Mutations in a minibinder against the Cyn operon transcriptional activator

The target is the bacterial Cyn operon transcriptional activator.

Target sequence: MRVNLDVLLILDALDKHGSFAAAAESLFKTPAALSYMVQKLENDLNIKLLDRSGHRAKFTDTGRIVLEKGRMVLSAAKDLESQALRSTSGWEKTLTIALDGSFPFHLLLPLMNEFYALGQQTTLNFTHHTLAGAWEELTHNGAHIILGAIKRAAHLL

Starting minibinder: MKVKKEIKNPKEIKNPGLKKLVDMLTPLLEELVKDTEYGFDAVFGFIDKDDEEPNVYTFIFEDDD

Co-folded model of the target and the binder:
């Protein structure tokens, strides 16, 4: 395969940082190494990704297409690594907590800080519903959590 | 005054992030229910990815009368 992840990372860094020097610094490489890898891909595919005719290199129309599709490939590769690490560590990517609107959310803030401090990179996502709506989210969305506060004097039936 | 924890459909939690979160939520909700100023019970439910039914933890404020 003539396209590789390293050259896609280079194209992404060039767009984000706006210069070979800044992109190279972010990737712990030299500007010459980046330029060589971009040129190699251009030659292998017989295309121009960068227009170098001005004082700053710019993405060509083809270069923009390759960058856009390349970001999708990088995202898939990152997801692959995350899933492999999850099967090693076992922690979920996201846990969604559906809250009843009466639940005092501020009480969760210390818990959230403690959870994130564990460094397992699981994201807590919060949604707000009526209690009935929260139950509906739980039954339709898999490994989710609901939190509800019910007045003591009320029966749950 | 006591806090009563009621568990419907107790199952071993397989997903480690969910297990840790449930373990952290349990004492938080127990303390919340003990605060009589609020005067409410707390309920949380969760479903592990492999479960067909939710696991429900109900924390209720128990009186002896």
């Amino acid at each position: 395969m003539r396209v590789n992840l390293d050259v896609l990372l280079i194209l992404d860094a060039l767009d984000k940082h706006g210069s070979f020097a800044a992109a190279a610094e972010s990737l712990f490489k030299t500007p010459a190494a980046l330029s060589y890898m971009v040129q190699k891909l251009e030659n292998d595919l017989n295309i121009k990704l960068l227009d170098r005719s001005g004082h700053r290199a710019k993405f060509t129309d083809t270069g923009r297409i390759v960058l856009e599709k390349g970001r999708m490939v990088l995202s898939a590769a990152k997801d692959l690594e995350s899933q492999a690490l999850r099967s090693t560590s076992g922690w979920e990517k996201t846990l969604t907590i559906a809250l009843d609107g009466s639940f005092p959310f501020h009480l969760l803030l210390p818990l959230m800080n403690e959870f994130y401090a564990l460094g397992q990179q699981t994201t807590l996502n919060f949604t707000h519903h009526t209690l009935a709506g929260a139950w509906e989210e739980l039954t339709h969305n898999g490994a989710h959590i609901i939190l509800g506060a019910i007045k003591r004097a009320a029966h749950l039936l | 005054m006591k806090v009563k924890k009621e568990i419907k459909n107790p199952k071993e939690i397989k997903n480690p992030g969910l297990k840790k979160l449930v373990d952290m939520l349990t004492p938080l909700l127990e303390e919340l229910v003990k605060d009589t100023e609020y005067g409410f019970d707390a309920v949380f439910g969760f479903i592990d990815k492999d479960d067909e039914e939710p696991n429900v933890y109900t924390f209720i404020f128990e009186d002896d009368d």

All structures here are predicted, and every statement about binding is computed from their interfaces rather than measured.

The first mutant, G39A, leaves the modelled interaction about as strong as in the starting design, which remains the reference. Binder residue 39 lies in a loop and forms a main-chain hydrogen bond with target R152. That bond needs no particular side chain, and alanine keeps it.

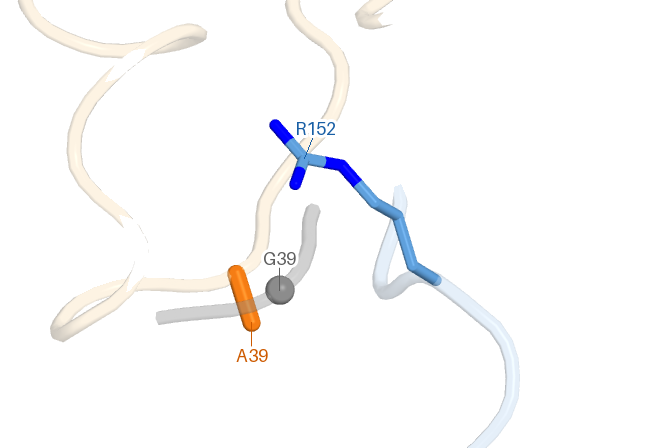
G39A beside target R152, with the old side chain in gray, the new one in orange and target residues in blue. Only one of the repeated predictions is pictured each time, with dashes for its possible hydrogen bonds; the text goes by what most predictions agree on, which may be fewer bonds.

L18Y/L21Y/G45Y is also expected to bind about as well as the reference. In the binder's helix, Y18 reaches beyond the leucine's partners, target E92 and I145, to L95, A143 and H144, and hydrogen-bonds to the target backbone at T96 and A143. Y21 adds target L111 and L124 to its hydrophobic neighbours. In the binder's second strand, however, Y45 trades a main-chain bond with target I146 for packing, while binder L25 and F46 lose target I145. The gains and losses may cancel, and the tyrosines are not kept.

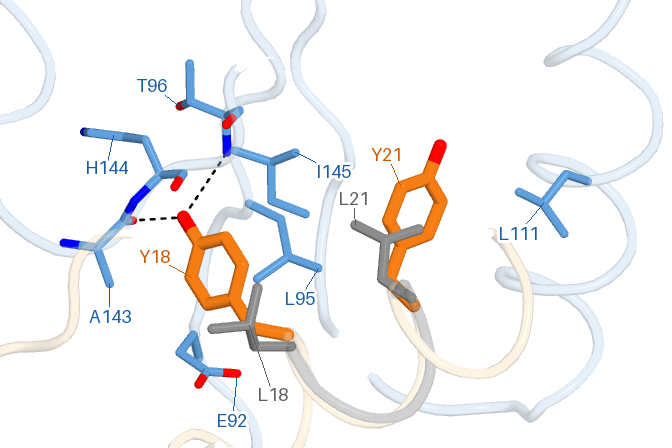
L21Y and L18Y among target E92, L95, T96, L111, A143, H144 and I145.

With K49E, the modelled interaction is essentially unchanged. The lysine, in a binder loop, has no steady partner, whereas the glutamate forms a salt bridge with target R86. Such a pair may earn little because water competes for both charges.

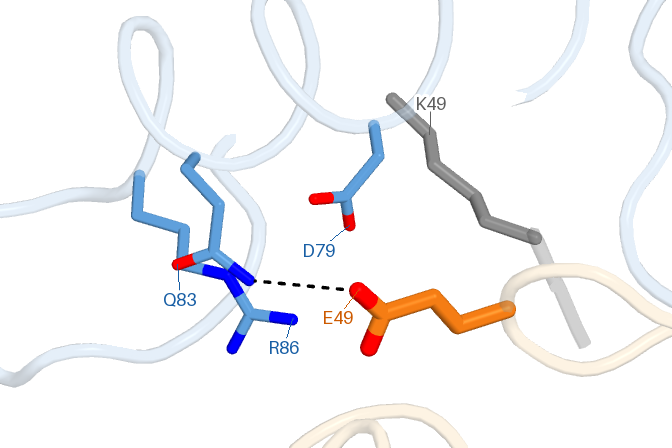
K49E near target D79, Q83 and R86, with the old binder laid onto the new pose.

G39E/F40R/V43Q makes no appreciable difference to predicted binding. Binder E39 loses the main-chain bond to target R152, and R40 gives up the phenylalanine's packing against target P104, A149 and K151. Further along the second strand, the backbone bonds from binder 41 and 43 to target I150 and G148 disappear too. The contacts do not explain why so much loss is tolerated, and the reference stays as it is.

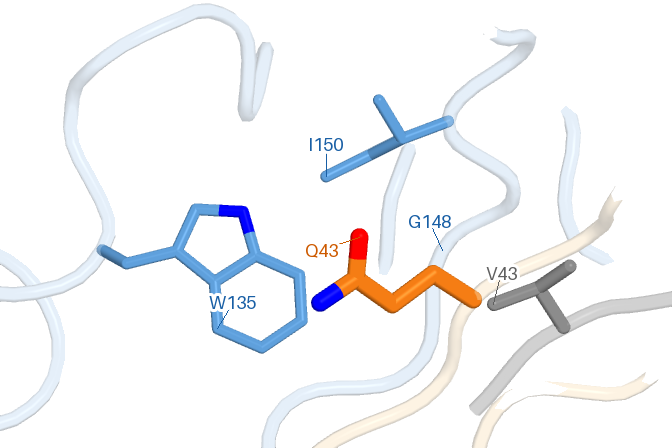
V43Q with target W135, G148 and I150.

The modelled interaction holds level with L28M. This helix leucine only grazes target L107, L108 and L111, and the longer methionine settles against the latter two. The chemistry suits that hydrophobic patch, but the closer contact brings no evident advantage, so leucine stays.

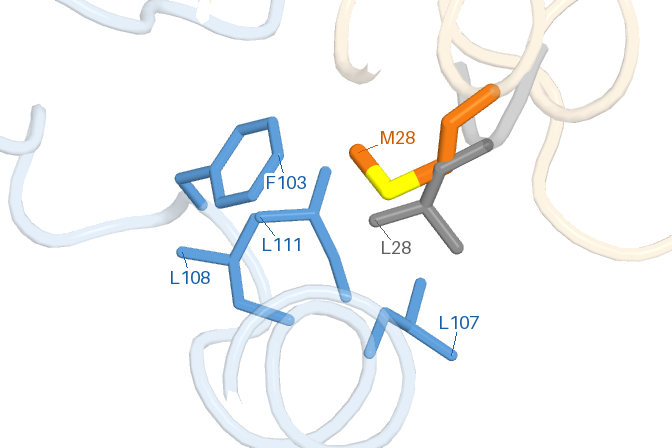
L28M with target F103, L107, L108 and L111.

F44M is expected to be a much stronger binder and becomes the reference. The phenylalanine, in the second strand, rests on target L147; methionine reaches both I145 and L147. Elsewhere, binder L28 now packs against target L108, while binder L21 loses target L95. A flexible, unbranched side chain plausibly fits this aliphatic face of the target strand better than a rigid ring does, though the contact changes are modest for so large an effect.

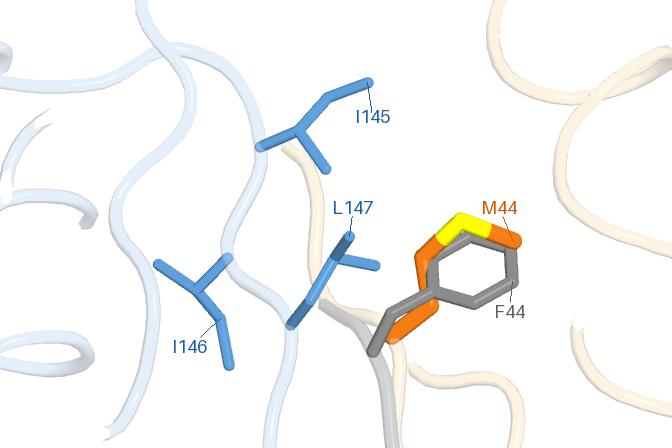
F44M against target I145, I146 and L147.

On this new background, L29Q/V43S/F46V makes the modelled interaction much weaker and is discarded. In the helix, polar Q29 only brushes target F103, which the leucine packed against. In the strand, S43 keeps its main-chain bond to target G148 but loses the packing there, and V46 no longer covers target I145. Binder I47 and P54 also lose target L138, and binder V56 loses target W135. Thinner hydrophobic contact is the likely cause, but no single mutation can be blamed.

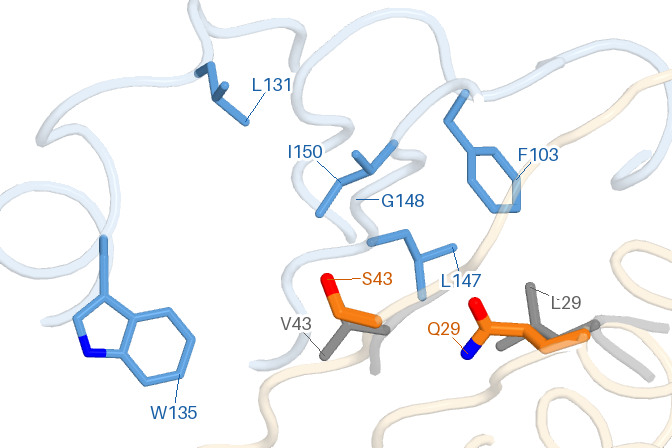
V43S and L29Q with target F103, L131, W135, L147, G148 and I150.

G45L is expected to be a weaker binder, so glycine stays. The main-chain bond to target I146 survives, but binder V43 and V56 lose their packing against target G148 and W135, respectively. New contacts, including those from binder Y38 to target P104 and H106, apparently do not compensate. Leucine may shift how the binder's strands sit. Bulk alone is a doubtful explanation, since tyrosine was tolerated here alongside other mutations in the starting design.

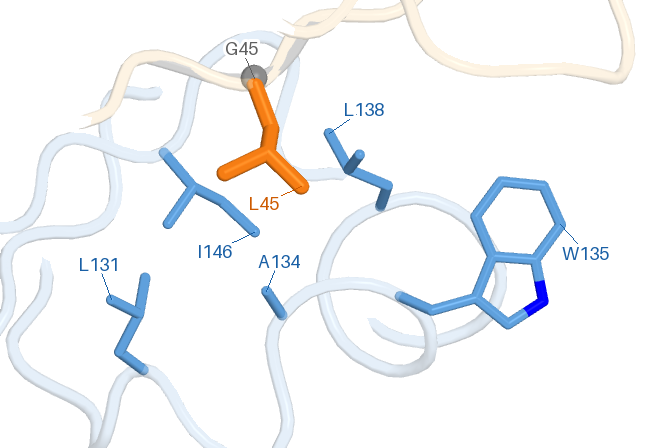
G45L with target L131, A134, W135, L138 and I146.

The modelled interaction gets much weaker with G17L/L32R/A42G, and the mutant is dropped. Near the start of the helix, L17 gains packing against target W91, F115 and T122, but the backbone hydrogen bonds from binder 17 and 18 to target E92 are lost, as is binder K20's contact with target W91. At the other end, R32 bonds to the backbone of target S102 but abandons F103 and L107. Strand residue 42 hardly meets target G148 either way. Disruption at either end of the helix could account for the decline.

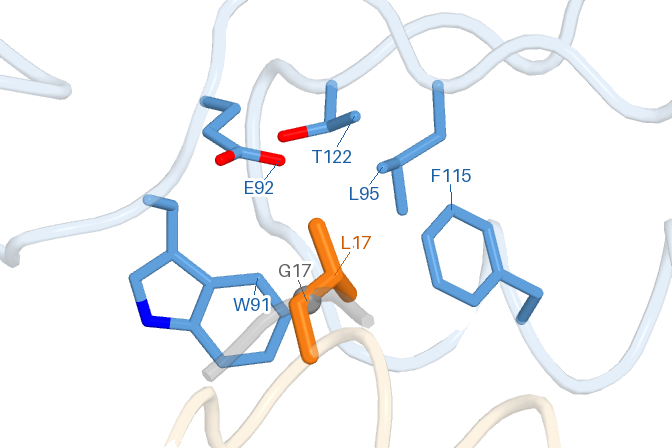
G17L among target W91, E92, L95, F115 and T122.

D41N leaves predicted binding where it was and is not adopted. This strand residue keeps its main-chain bond to target I150, while its salt bridge to target R152 becomes a hydrogen bond. A neutral polar group seems to serve about as well as the charge.

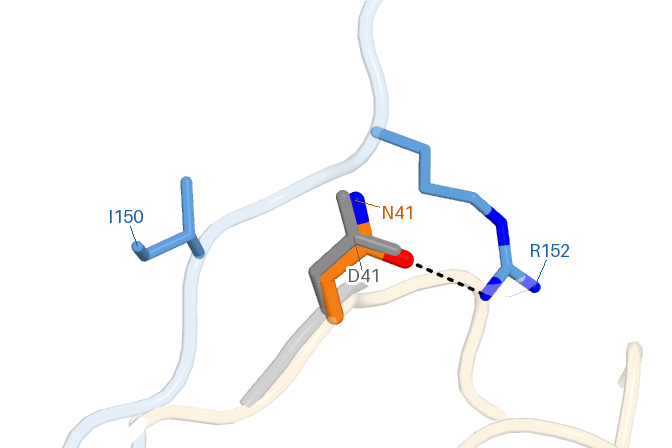
D41N beside target I150 and R152.

For G39D, the modelled interaction again matches the reference. The aspartate forms a salt bridge with target R152 in place of glycine's main-chain bond. Binder Y38 gains target P104, while binder I47 loses its backbone bond to target H144. The exchange looks even, and glycine is retained.

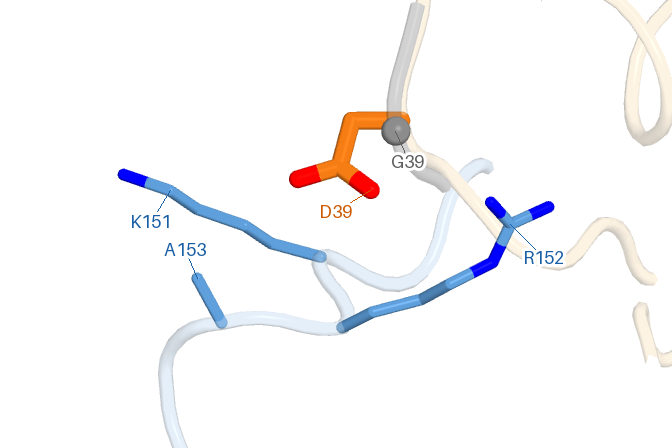
G39D with target K151, R152 and A153.

P16I/D41N/F46W weakens the modelled interaction and is set aside. At the start of the helix, I16 adds target G90 to the proline's contact with target W91. N41 again hydrogen-bonds to target R152, and W46 stays on target I145. Binder I47 gains target T139 but loses its backbone bond to target H144, a loss that G39D tolerated. Since D41N alone was neutral, suspicion falls on removing the proline, enlarging the ring or the combination.

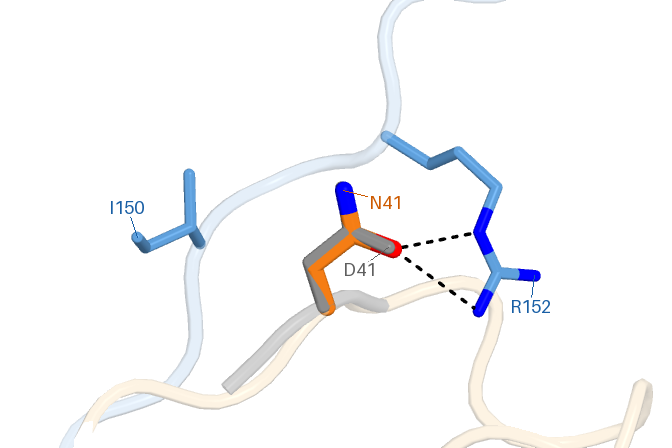
D41N in the triple mutant, with target I150 and R152.

F40I/D50G/F61L is expected to be a stronger binder, and these mutations join F44M in the reference. In the second strand, I40 keeps the packing against target A149 and I150 and the backbone bond to target R152, but leaves target P104. L61, in the third strand, lies against target R152 as the phenylalanine did, and loop residue 50 has no steady contact before or after. The contacts offer no clear reason for the gain, and the credit belongs to the set.

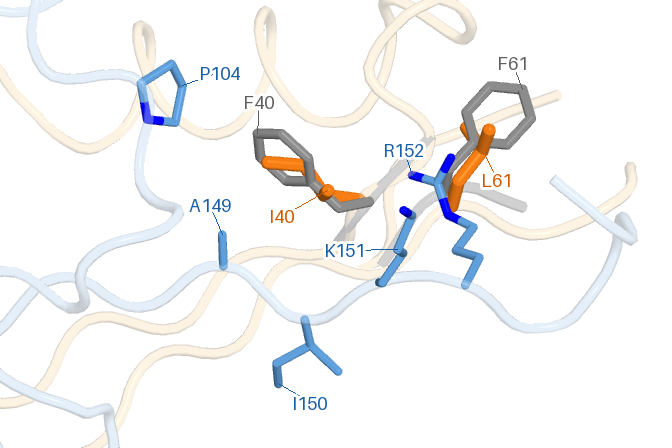
F40I and F61L with target P104, A149, I150, K151 and R152.

Made in this reference, K49E once more has no real effect on the modelled interaction and is left out. The glutamate now hydrogen-bonds to target Q83, which the lysine only skimmed, and binder V43 picks up target I150. On neither background does an added polar contact from this loop appear to matter.

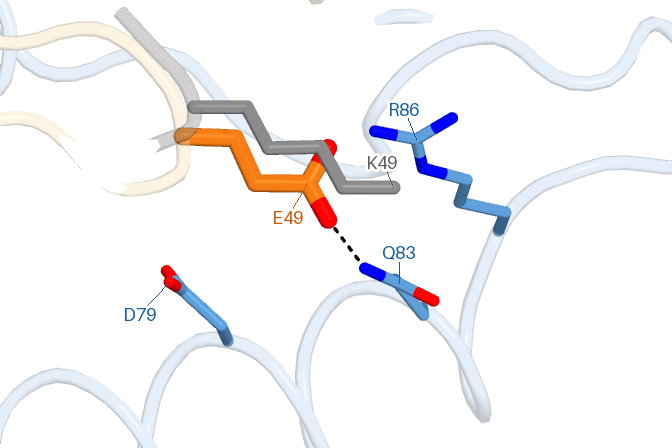
K49E near target D79, Q83 and R86.

L32I is expected to bind much like the reference, which keeps its leucine. That helix residue touches target F103, P104 and L107, whereas isoleucine holds only L107. The position seems to tolerate another aliphatic shape, even with less contact.

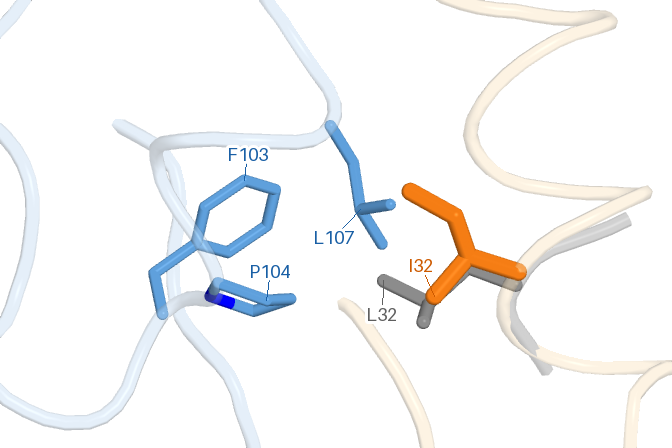
L32I with target F103, P104 and L107.

D23E/L32I/I47L likewise leaves the modelled interaction steady and is not carried forward. Helix residue 23 has no lasting target contact as either acid, and I32 again keeps only target L107. In the loop, L47 still packs against target L138 but lacks the main-chain bond to target H144, another hint that this bond is dispensable.

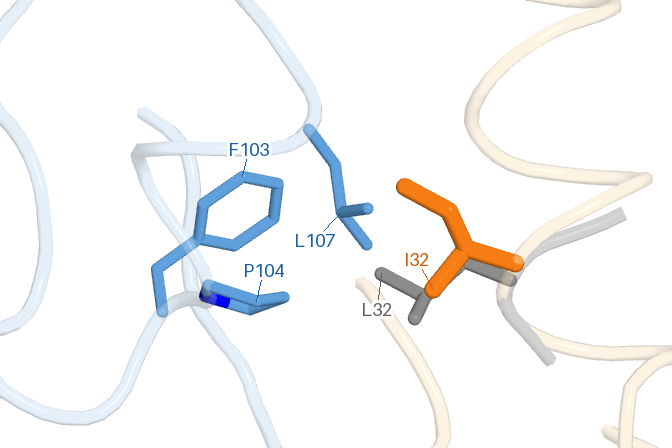
L32I in the triple mutant, with target F103, P104 and L107.

Predicted binding is about the same with V43I, so valine stays. Isoleucine preserves both the main-chain bond and the packing at target G148, and its extra carbon reaches target W135. There appears to be room beside the strand, with little reward for filling it this way.

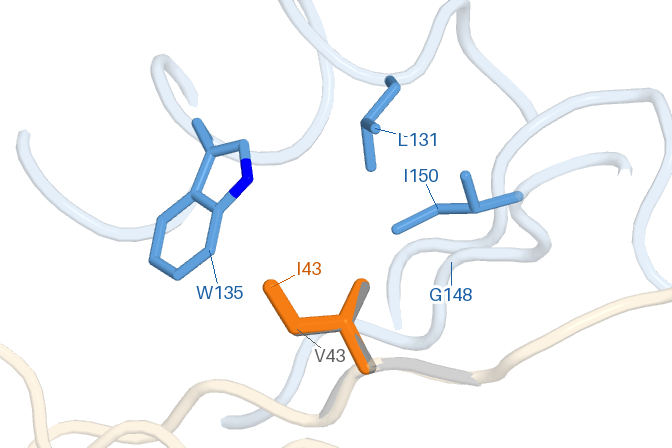
V43I with target L131, W135, G148 and I150.

G17N/L21S/L32F is expected to be a much weaker binder and is rejected. Binder L21 sits among target L95, I97, F115 and I145, a hydrophobic pocket that the small, polar serine scarcely reaches. N17 hydrogen-bonds to target T122, but the backbone bonds from binder 17 and 18 to target E92 vanish, along with binder K20's contact with target W91. F32 keeps target P104 and L107 but loses F103. An emptied pocket and a disturbed helix start are both plausible causes, and this mutant cannot separate them.

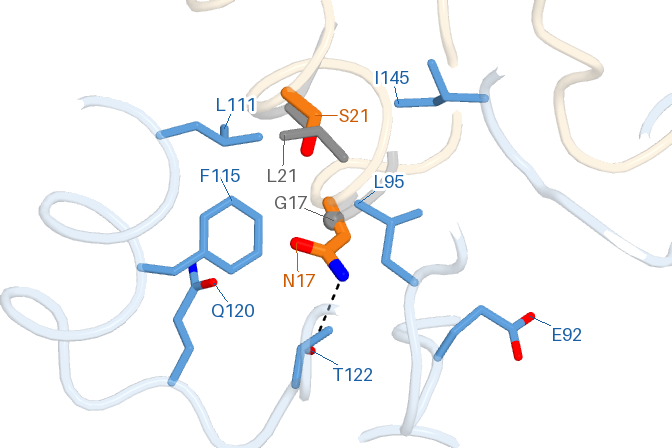
L21S and G17N among target E92, L95, L111, F115, Q120, T122 and I145.

The best design overall is F40I/F44M/D50G/F61L, which is expected to be a much stronger binder than the starting design and has a confidently predicted interface.

Final sequence: MKVKKEIKNPKEIKNPGLKKLVDMLTPLLEELVKDTEYGIDAVMGFIDKGDEEPNVYTFILEDDD

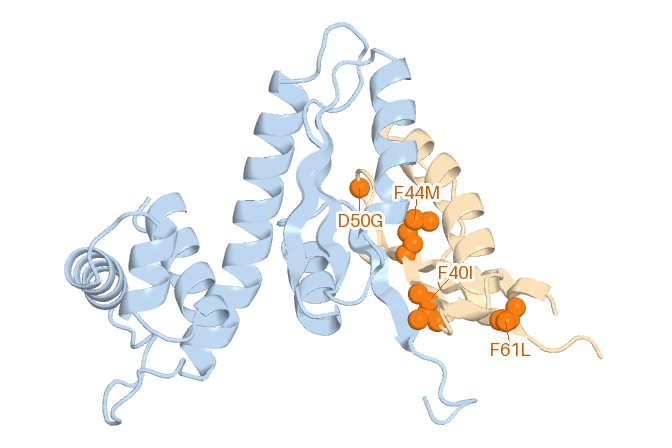
The whole final complex, with the target in pale blue, the binder in pale orange and the side chains that differ from the start as orange spheres.

Against this target, the predictions favor a binder that pairs a strand with the target's own and lays a hydrophobic helix face beside it. Binder D41, V43 and G45 make the main-chain bonds to target I150, G148 and I146. The clearest side-chain preference is for flexible methionine over phenylalanine at binder 44, against target I145 and L147. Isoleucine at 40, glycine at 50 and leucine at 61 are favored as a group. On the helix, binder L21, M24, L25, L28, L29 and L32 cover the nonpolar surface around target F103, L107, L111, F115 and I145, and are best kept hydrophobic. Binder F46, I47, P54 and V56 extend that cover over target I145, L138 and W135, while binder 41 accepts either an acid or an amide facing target R152.

The predictions disfavor leucine at binder 45. They also disfavor combinations that replace binder G17 and lose the backbone bonds to target E92, that put small or polar side chains at binder 21, 29, 32 or 46, or that include P16I with F46W, although none of those effects is isolated. Extra salt bridges or hydrogen bonds from binder loop positions 39 and 49 bring no predicted gain.